Side-chain edits to a minibinder against a flavin reductase

The target was a flavin reductase from Alphaproteobacteria, possibly a single domain of the full protein, and the binder was a 67-residue miniprotein. All structures and binding effects described here came from computation rather than measurement.

Target sequence: MVDEKVPFAHAPNAIDDGENVTANDFWALLGQRVVGSTIVTVDGAGGPAGFLGLSASHVTSTPPTMVVSIDGKTSACAEIRRQRRFAINYLPATSQNLVDLFSGKAGVKGASRFSEGDWTSLKTGCPIYRDALGAADCQVEEIFDRHGVAIVLGRVVATMIKEDGIPLVHYHGRIVAFDQNGITI

Starting binder: SPVEIVLKLRKIVLDALQKEADAVKEAADDDSQDGGYPEMVRVGRKIAFFKRKFSELLKYFEEKEKQ

The predicted pose of the binder on its target:
């Protein structure tokens, strides 16, 4: 009588009426993702460049490989294509000012965003944020172009890690702070 | 009918929110990544909120019309 392959019931709180997922629905969904805030950097021909990166993720550890999605219209994307390298800098909560500086909100562009004492290097010459909780220094392995976006695979060739620190995090499109007392093992 | 009124109000509100979403996207044509990711998330969440509230209102008045 009853087939054991009964489909799952329709999820509660579905947003739509059966139409395609809109860009607005997609952004609402992405607001539910907790994201560690990063600055993605490159040493460009005219000086350092970078942007707030909220898409950085790992691909695999063997070999160590990262992926980032970069809007093709950005000047940093052009430099990453030319230089074939980039770095990912994981921000501490104390560096909230970099979010405005590298997201375009501060109205400042280009190399002037890179104070000399705040940035270092590892292997590739890409800017490494001195106060980062961690950094991945990458050589570009491959770039895929889709929908005006560069999907960039980077081979990690050097790393830096700080033992302590509170990460800067995005949630619901806002910066949030961890409560250290809320994290237990 | 109450259902027809809610549908008209839904269109007015969601059209206004879509104009806000378009304005955020236009402002992010600059050299910024993802065209203003945090702002787009915030506007998208506002739209989802009102879509849900209008769905609740429609369900309420559709049930009331059956009684």
């Amino acid at each position: 009588m009853v087939d054991e392959k009964v489909p799952f019931a329709h999820a509660p709180n579905a947003i739509d009426d059966g139409e395609n997922v809109t860009a607005n629905d997609f952004w609402a969904l992405l607001g539910q993702r907790v994201v560690g805030s990063t600055i993605v950097t490159v040493d460009g021909a005219g000086g350092p460049a970078g942007f707030l990166g909220l898409s950085a993720s790992h691909v695999t550890s063997t070999p160590p490989t990262m992926v980032v999605s970069i809007d093709g219209k950005t000047s940093a994307c052009a430099e990453i294509r030319r230089q074939r390298r980039f770095a990912i800098n994981y921000l501490p909560a104390t560096s909230q000012n970099l979010v405005d500086l590298f997201s375009g909100k501060a109205g400042v562009k280009g190399a002037s965003r890179f104070s000399e004492g705040d940035w270092t290097s590892l292997k590739t010459g890409c800017p490494i944020y001195r106060d980062a909780l961690g950094a991945a220094d990458c050589q570009v392995e491959e770039i895929f172009d889709r929908h005006g976006v560069a999907i960039v695979l980077g081979r990690v060739v050097a790393t830096m890690i700080k033992e302590d620190g509170i990460p800067l995090v995005h949630y619901h499109g806002r910066i949030v702070a961890f409560d250290q007392n809320g994290i237990t093992i | 009918s109450p259902v027809e009124i809610v549908l008209k109000l839904r269109k007015i509100v969601l059209d206004a929110l879509q104009k806000e979403a378009d304005a955020v996207k236009e402002a992010a044509d600059d050299d910024s990544q993802d065209g203003g990711y945090p702002e787009m998330v915030r506007v998208g969440r506002k739209i989802a909120f009102f879509k849900r509230k209008f769905s609740e209102l429609l369900k309420y008045f559709e049930e009331k019309e059956k009684q």

The site on the target comprised a helical surface bearing N24, D25, W27 and A28, a strand and loop from F51 to L54, and the regions around S75, K105 and H170 to R174. The binder faced it with its first two helices and the loop between them. Each variant was made from the running best, initially the starting binder, and compared with it.

Grafting F to N at position 50 onto the running best left its predicted grip on the target essentially unchanged. Neither side chain made a lasting target contact from this place in the second helix, which probably explains the indifference. The edit was not kept.

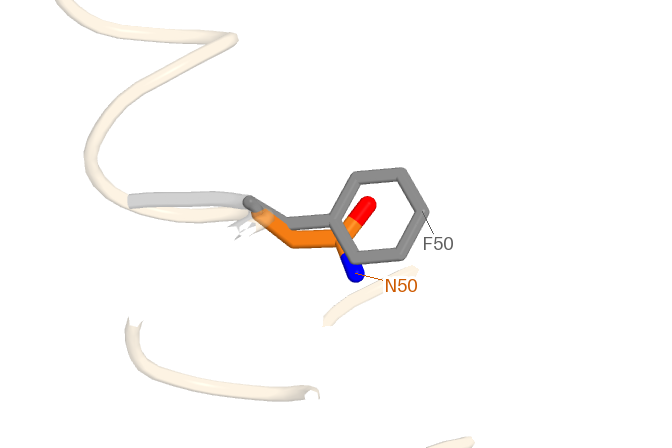
F to N at position 50, with no target residue near enough to draw; close-ups show the old side chain in gray, the new in orange and target residues in blue. Dashes in these pictures mark polar contacts in a single prediction; the text goes by what most predictions agree on, which may be fewer bonds.

The variant with R to Y at position 42 was predicted to associate less readily than the running best. In the second helix, the arginine had rested on target G173 and hydrogen-bonded to its backbone, despite the nearby positive charge of target K105. Tyrosine only grazed target R174, suggesting that a rigid ring could not replace the long, flexible donor. The edit was dropped.

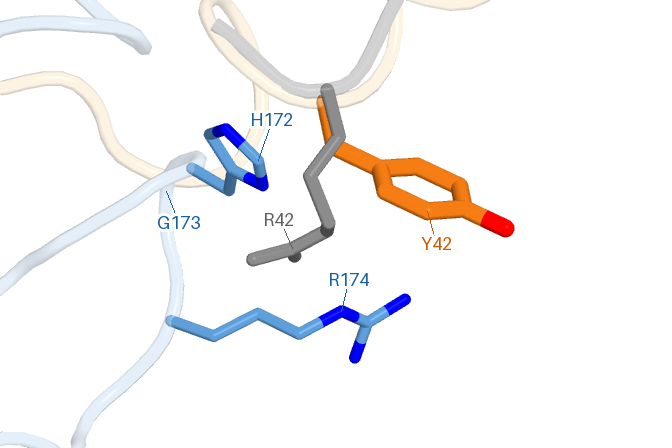
R to Y at position 42, with target H172, G173 and R174.

Modelling placed D to W at position 29, together with Q to I at position 33, about level with the running best. Both lay in the loop. Tryptophan found a new contact on target K73, while isoleucine gave up the glutamine's packing on target F51, I70 and D71 and its bonds to the backbone of S69 and D71. Gain and loss may have cancelled, or neither may have mattered much. Neither edit was kept.

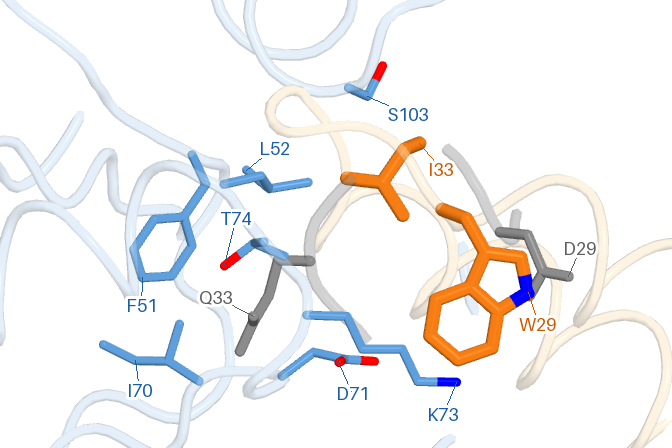
D to W at position 29 and Q to I at position 33, with target F51, I70, D71, K73 and T74.

Introduced together, D to T at position 31 and E to Y at position 39 compromised the predicted affinity. The loop aspartate had hydrogen-bonded to both side chain and backbone of target S75, whereas threonine merely lay against target S103. In the second helix, tyrosine replaced a salt bridge to target K105 with packing and a neutral hydrogen bond. Either lost carboxylate could have been responsible, and both edits were discarded.

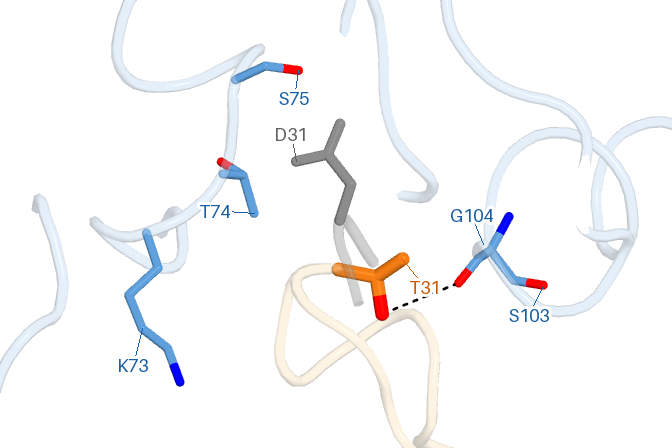
D to T at position 31, with target T74, S75, S103 and G104.

Grafting P to N at position 38 and M to L at position 40 onto the running best improved its predicted grip. Near the start of the second helix, asparagine retained the proline's contact with target G173 and added a hydrogen bond to target H170, which proline's side chain cannot form. Leucine lay against target W27 as methionine had, and the backbone of binder G35 gained a bond to target K105. The new bonds offered a plausible explanation, although the edits were not separated. This variant became the running best.

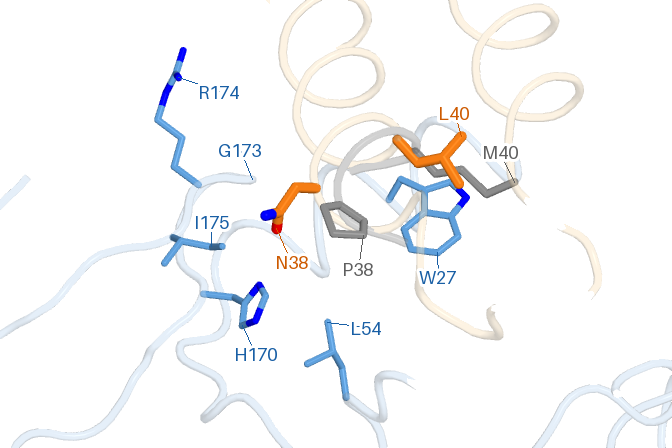
P to N at position 38 and M to L at position 40, with target W27, H170 and G173.

The variant with D to E at position 31 was expected to associate about as readily as the running best. Glutamate preserved the bonds to target S75, so the loop apparently accommodated a longer carboxylate. A salt bridge between binder R10 and target D17 disappeared without evident cost. Aspartate was retained.

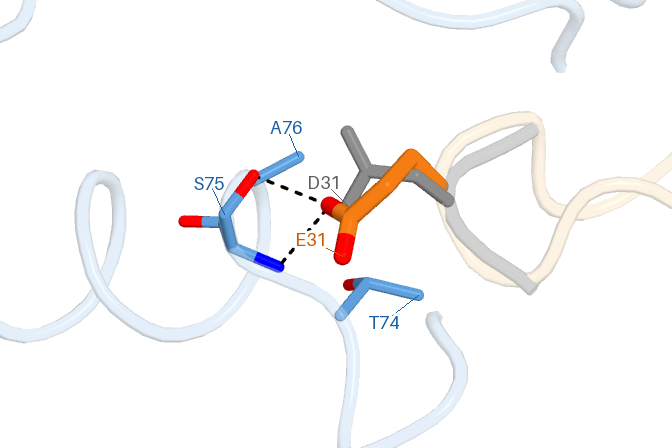
D to E at position 31, with target T74, S75 and A76.

Modelling placed Y to E at position 37 below the running best. From the second helix, tyrosine had covered target W27, L30 and L54 and hydrogen-bonded to target R33. Glutamate kept only W27 and L54, and the bond from binder G35 to target K105 was lost. A charged group was probably a poor substitute for an aromatic ring on this hydrophobic patch, and the edit was rejected.

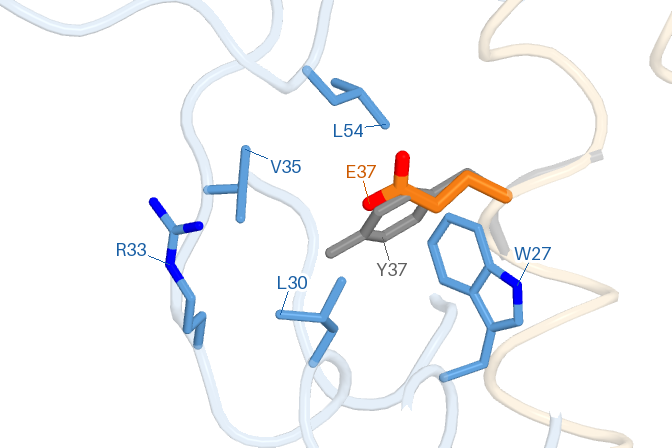
Y to E at position 37, with target W27, L30, R33 and L54.

Introduced into the binder, N to Q at position 38 lowered the predicted affinity. The longer amide still touched target G173 but bonded to target K105 instead of H170. Binder G35 lost its own bond to K105, and binder D34 and Y37 each lost some packing. Side-chain length therefore seemed to matter here, and asparagine stayed.

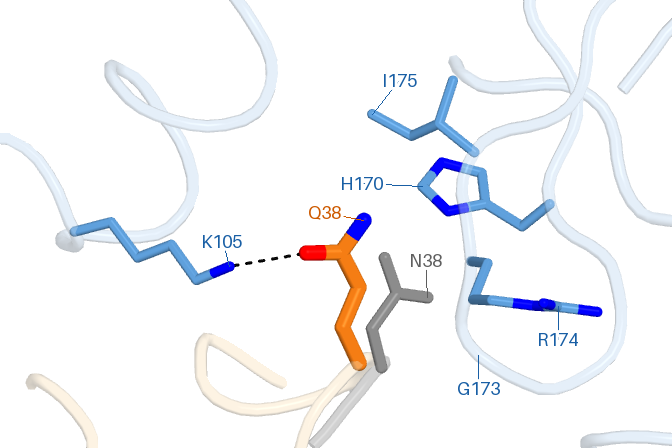
N to Q at position 38, with target K105, H170 and G173.

Grafting K to M at position 51 and R to Y at position 52 onto the running best loosened its predicted grip. The lysine, in the second helix, had formed salt bridges with target D17 and D25, while methionine made no stable contact. Tyrosine only brushed target N13, where arginine had held nothing. Lost charge pairing was the likelier cause, though it was not isolated. Neither edit was carried forward.

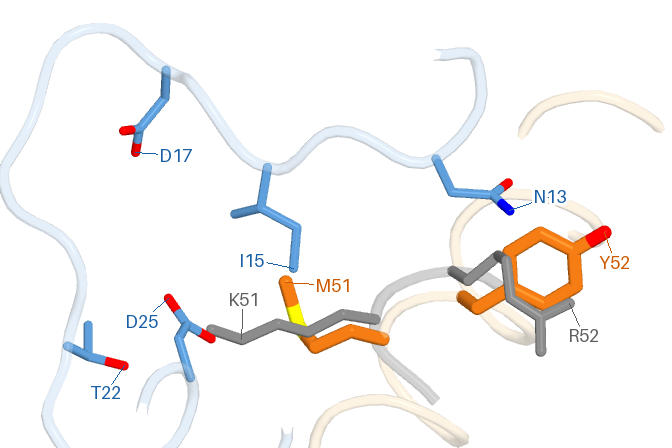
K to M at position 51 and R to Y at position 52, with target N13, D17 and D25.

The variant with Q to A at position 18 and Q to E at position 33 was predicted to associate less readily than the running best. Alanine removed a hydrogen bond from the first helix to target N24. Glutamate kept the packing on target F51 and I70 but lost the bond to the backbone of target S69 and set a negative charge beside target D71. Either change could have been costly, and both were dropped.

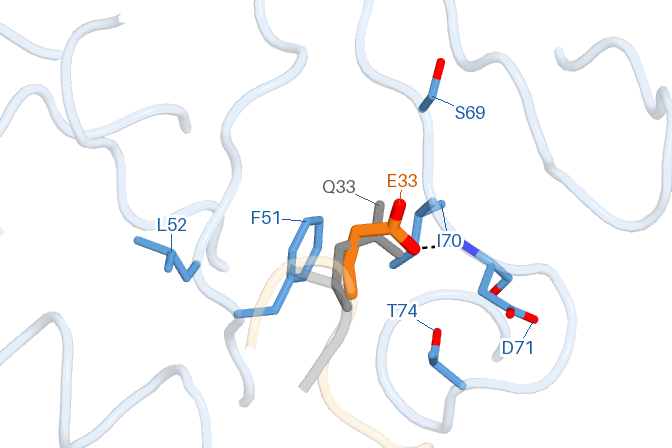
Q to E at position 33, with target F51, S69, I70 and D71.

Modelling placed N to R at position 38, with E to D at position 39, below the running best. Arginine packed more widely and formed a salt bridge with target D100, but it forfeited the bond to target H170 and brought a positive charge near target K105, which again lost its bond to binder G35. Aspartate preserved the salt bridge to K105, so suspicion fell mainly on the arginine. The pair was discarded.

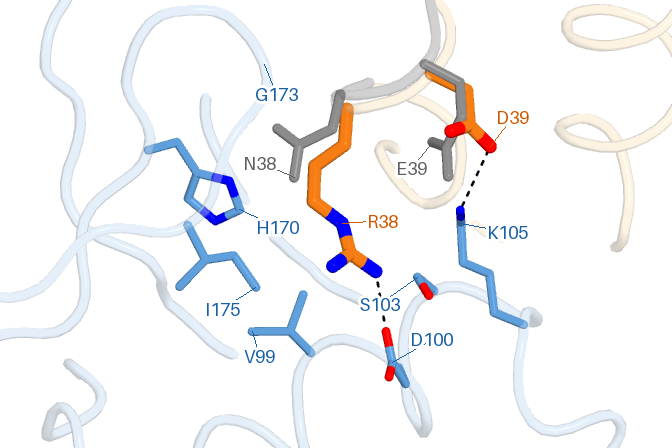
N to R at position 38 and E to D at position 39, with target D100, K105, H170 and I175.

Introduced into the second helix, A to L at position 48 roughly conserved the predicted affinity. Alanine had scarcely reached target A28, whereas leucine packed against both A28 and I15. Binder R10 and S32 lost polar contacts, which may have offset the added hydrophobic surface. The edit was not adopted.

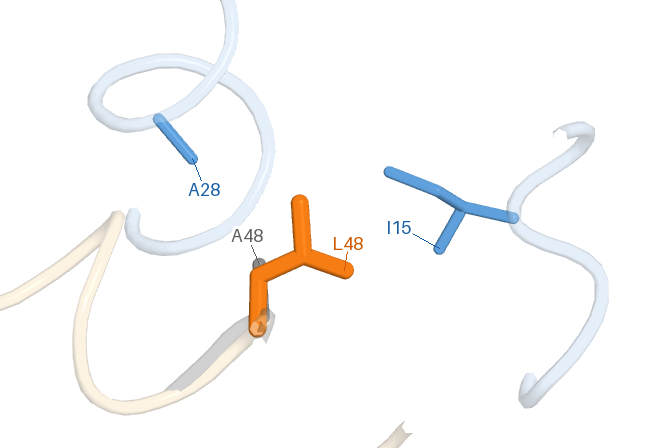
A to L at position 48, with target I15 and A28.

Grafting R to L at position 10 and D to N at position 31 onto the running best weakened its predicted grip. Leucine removed the first helix's salt bridge to target D17, and asparagine lost the bonds to target S75, making only glancing contacts nearby. Because that salt bridge had vanished harmlessly in earlier variants, the missing carboxylate seemed the more probable cause. Neither edit was kept.

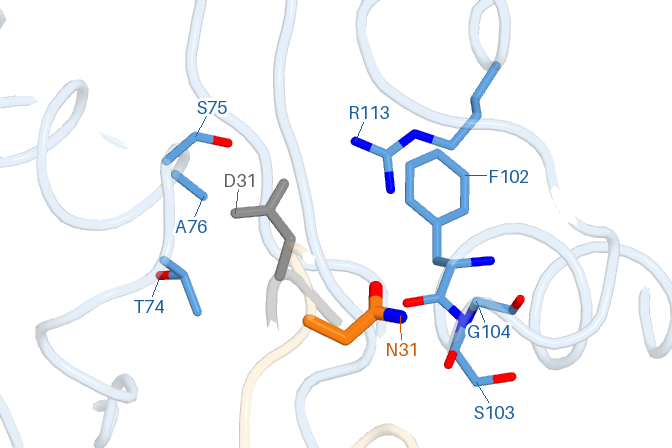
D to N at position 31, with target T74, S75, F102, G104 and R113.

The variant with D to I at position 34 and R to Q at position 42 was expected to associate less readily than the running best. The loop aspartate had packed on target L52 and L54 and bonded to the L54 backbone, whereas isoleucine offered only packing on L54. Glutamine kept the bond to target G173 but no longer touched R174. The lost polar anchor in the loop may have mattered most, but the effects were not separable, and both edits were dropped.

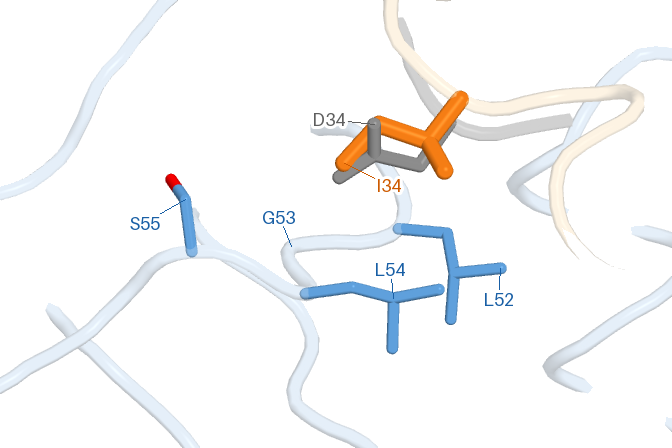
D to I at position 34, with target L52, G53, L54 and S55.

Modelling placed S to M at position 32, with L to V at position 40, about level with the running best. In the loop, methionine still touched target S103, though without serine's bond to its backbone. Valine lay on target W27 as leucine had, suggesting that this contact tolerated hydrophobic side chains of several sizes. The running best stood.

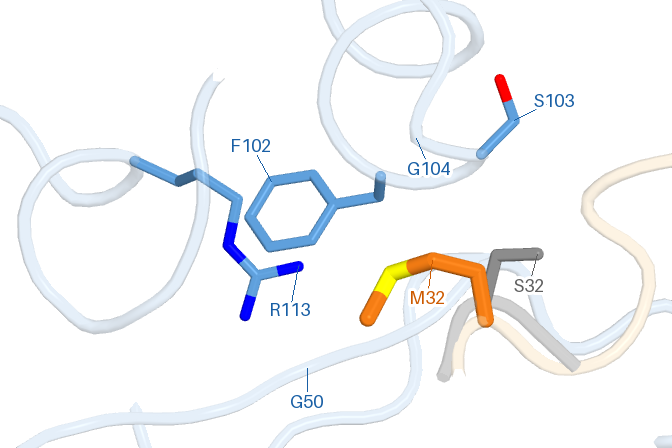
S to M at position 32, with target F102, S103 and G104.

Introduced into the loop, Q to G at position 33 improved the predicted affinity. Glycine surrendered the bonds to the backbone of target S69 and D71 and only skimmed target F51, L52 and I70. Meanwhile, binder S32 exchanged its bond to target S103 for a backbone-to-backbone bond with target L52. Glycine's conformational freedom, which isoleucine and glutamate lacked, may have let the loop settle against the target strand. This variant became the running best.

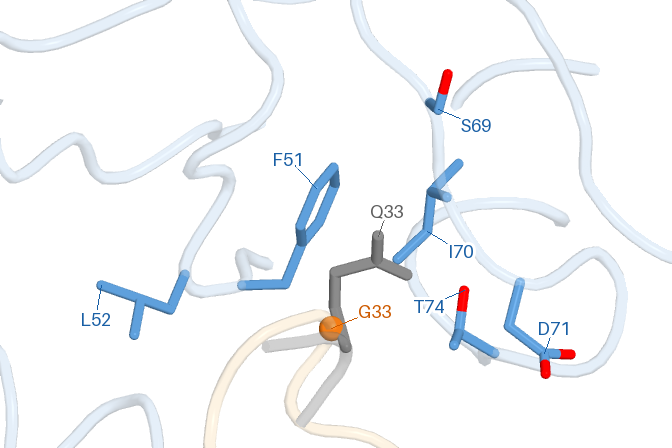
Q to G at position 33, with target F51, L52, S69, I70 and D71.

The running best, with D to Y at position 31 and R to A at position 45 grafted on, had a looser predicted grip. Tyrosine lay on target K105 instead of bonding to S75, and binder S32 lost its backbone pairing with target L52. In the second helix, alanine gave up arginine's hydrogen bond to target H172 and nearly all its packing on H172 and A28. Both losses could have contributed, and the pair was rejected.

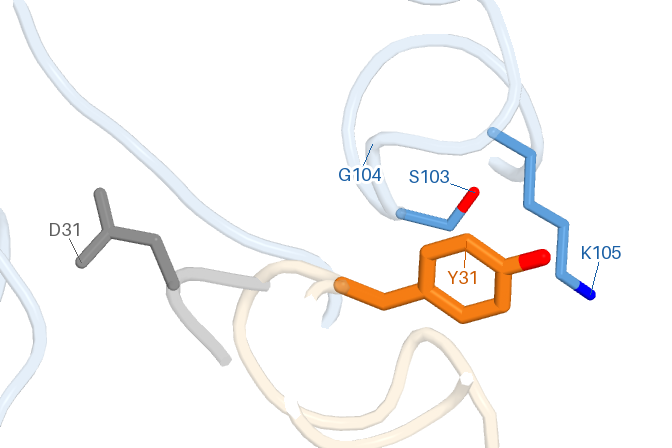
D to Y at position 31, with the old binder laid onto the new pose beside target S103, G104 and K105.

The variant with F to Y at position 54 was predicted to associate about as readily as the running best. Neither ring in the second helix held a target contact, so the added hydroxyl presumably had nothing to engage. The edit was not kept.

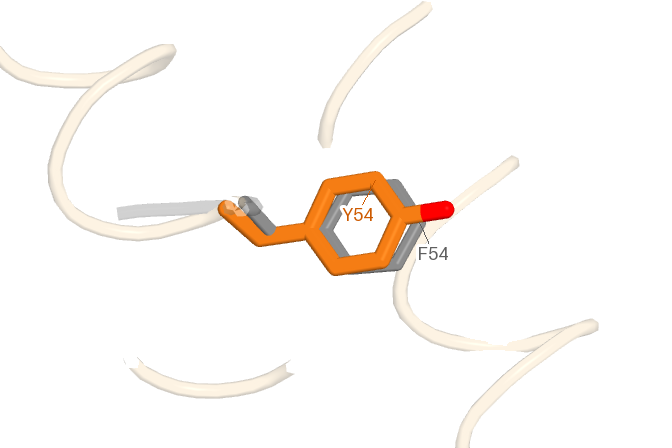
F to Y at position 54, with no target residue near enough to draw.

The best design overall carried Q to G at position 33, P to N at position 38 and M to L at position 40. It was predicted to bind far better than the starting binder, with a confidently modelled interface.

Final binder: SPVEIVLKLRKIVLDALQKEADAVKEAADDDSGDGGYNELVRVGRKIAFFKRKFSELLKYFEEKEKQ

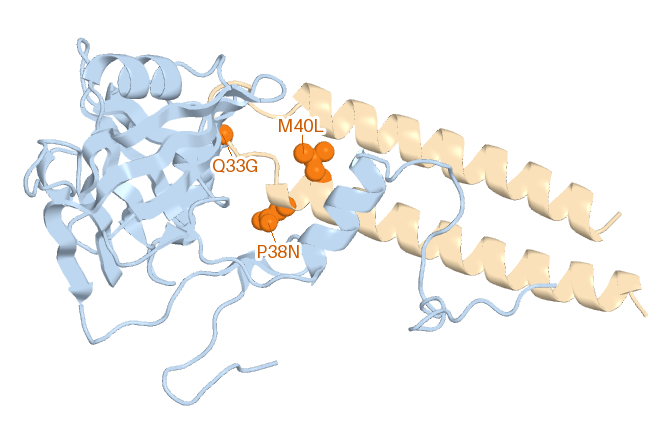
The final complex, with the target in pale blue, the binder in pale orange and side chains differing from the start as orange spheres.

The predictions favored an interface carried by the binder's loop and second helix. At its hydrophobic centre, they favored an aromatic residue at position 37 over target W27, L30 and L54, and a hydrophobic one at position 40 on W27, beside which binder V41 packed but was never varied. Around this centre they favored a short amide at position 38 for target H170, arginine at 42 for the target G173 backbone, and a carboxylate at 31 for target S75. Glycine was preferred at 33, apparently helping the loop pair with the backbone of target L52. Support for aspartate at 34 by target L54, an acid at 39 by K105, arginine at 45 by H172, lysine at 51 by D17 and D25, and glutamine at 18 by N24 was weaker, coming only from paired edits.

The predictions disfavored an acid at position 37, a longer side chain at 38, tyrosine at 42 and, in paired edits, neutral residues at 31. Every variant that lost the bond between binder G35 and target K105 also fared worse. Edits at positions 50 and 54, away from the target, and added bulk at 48 brought no predicted gain.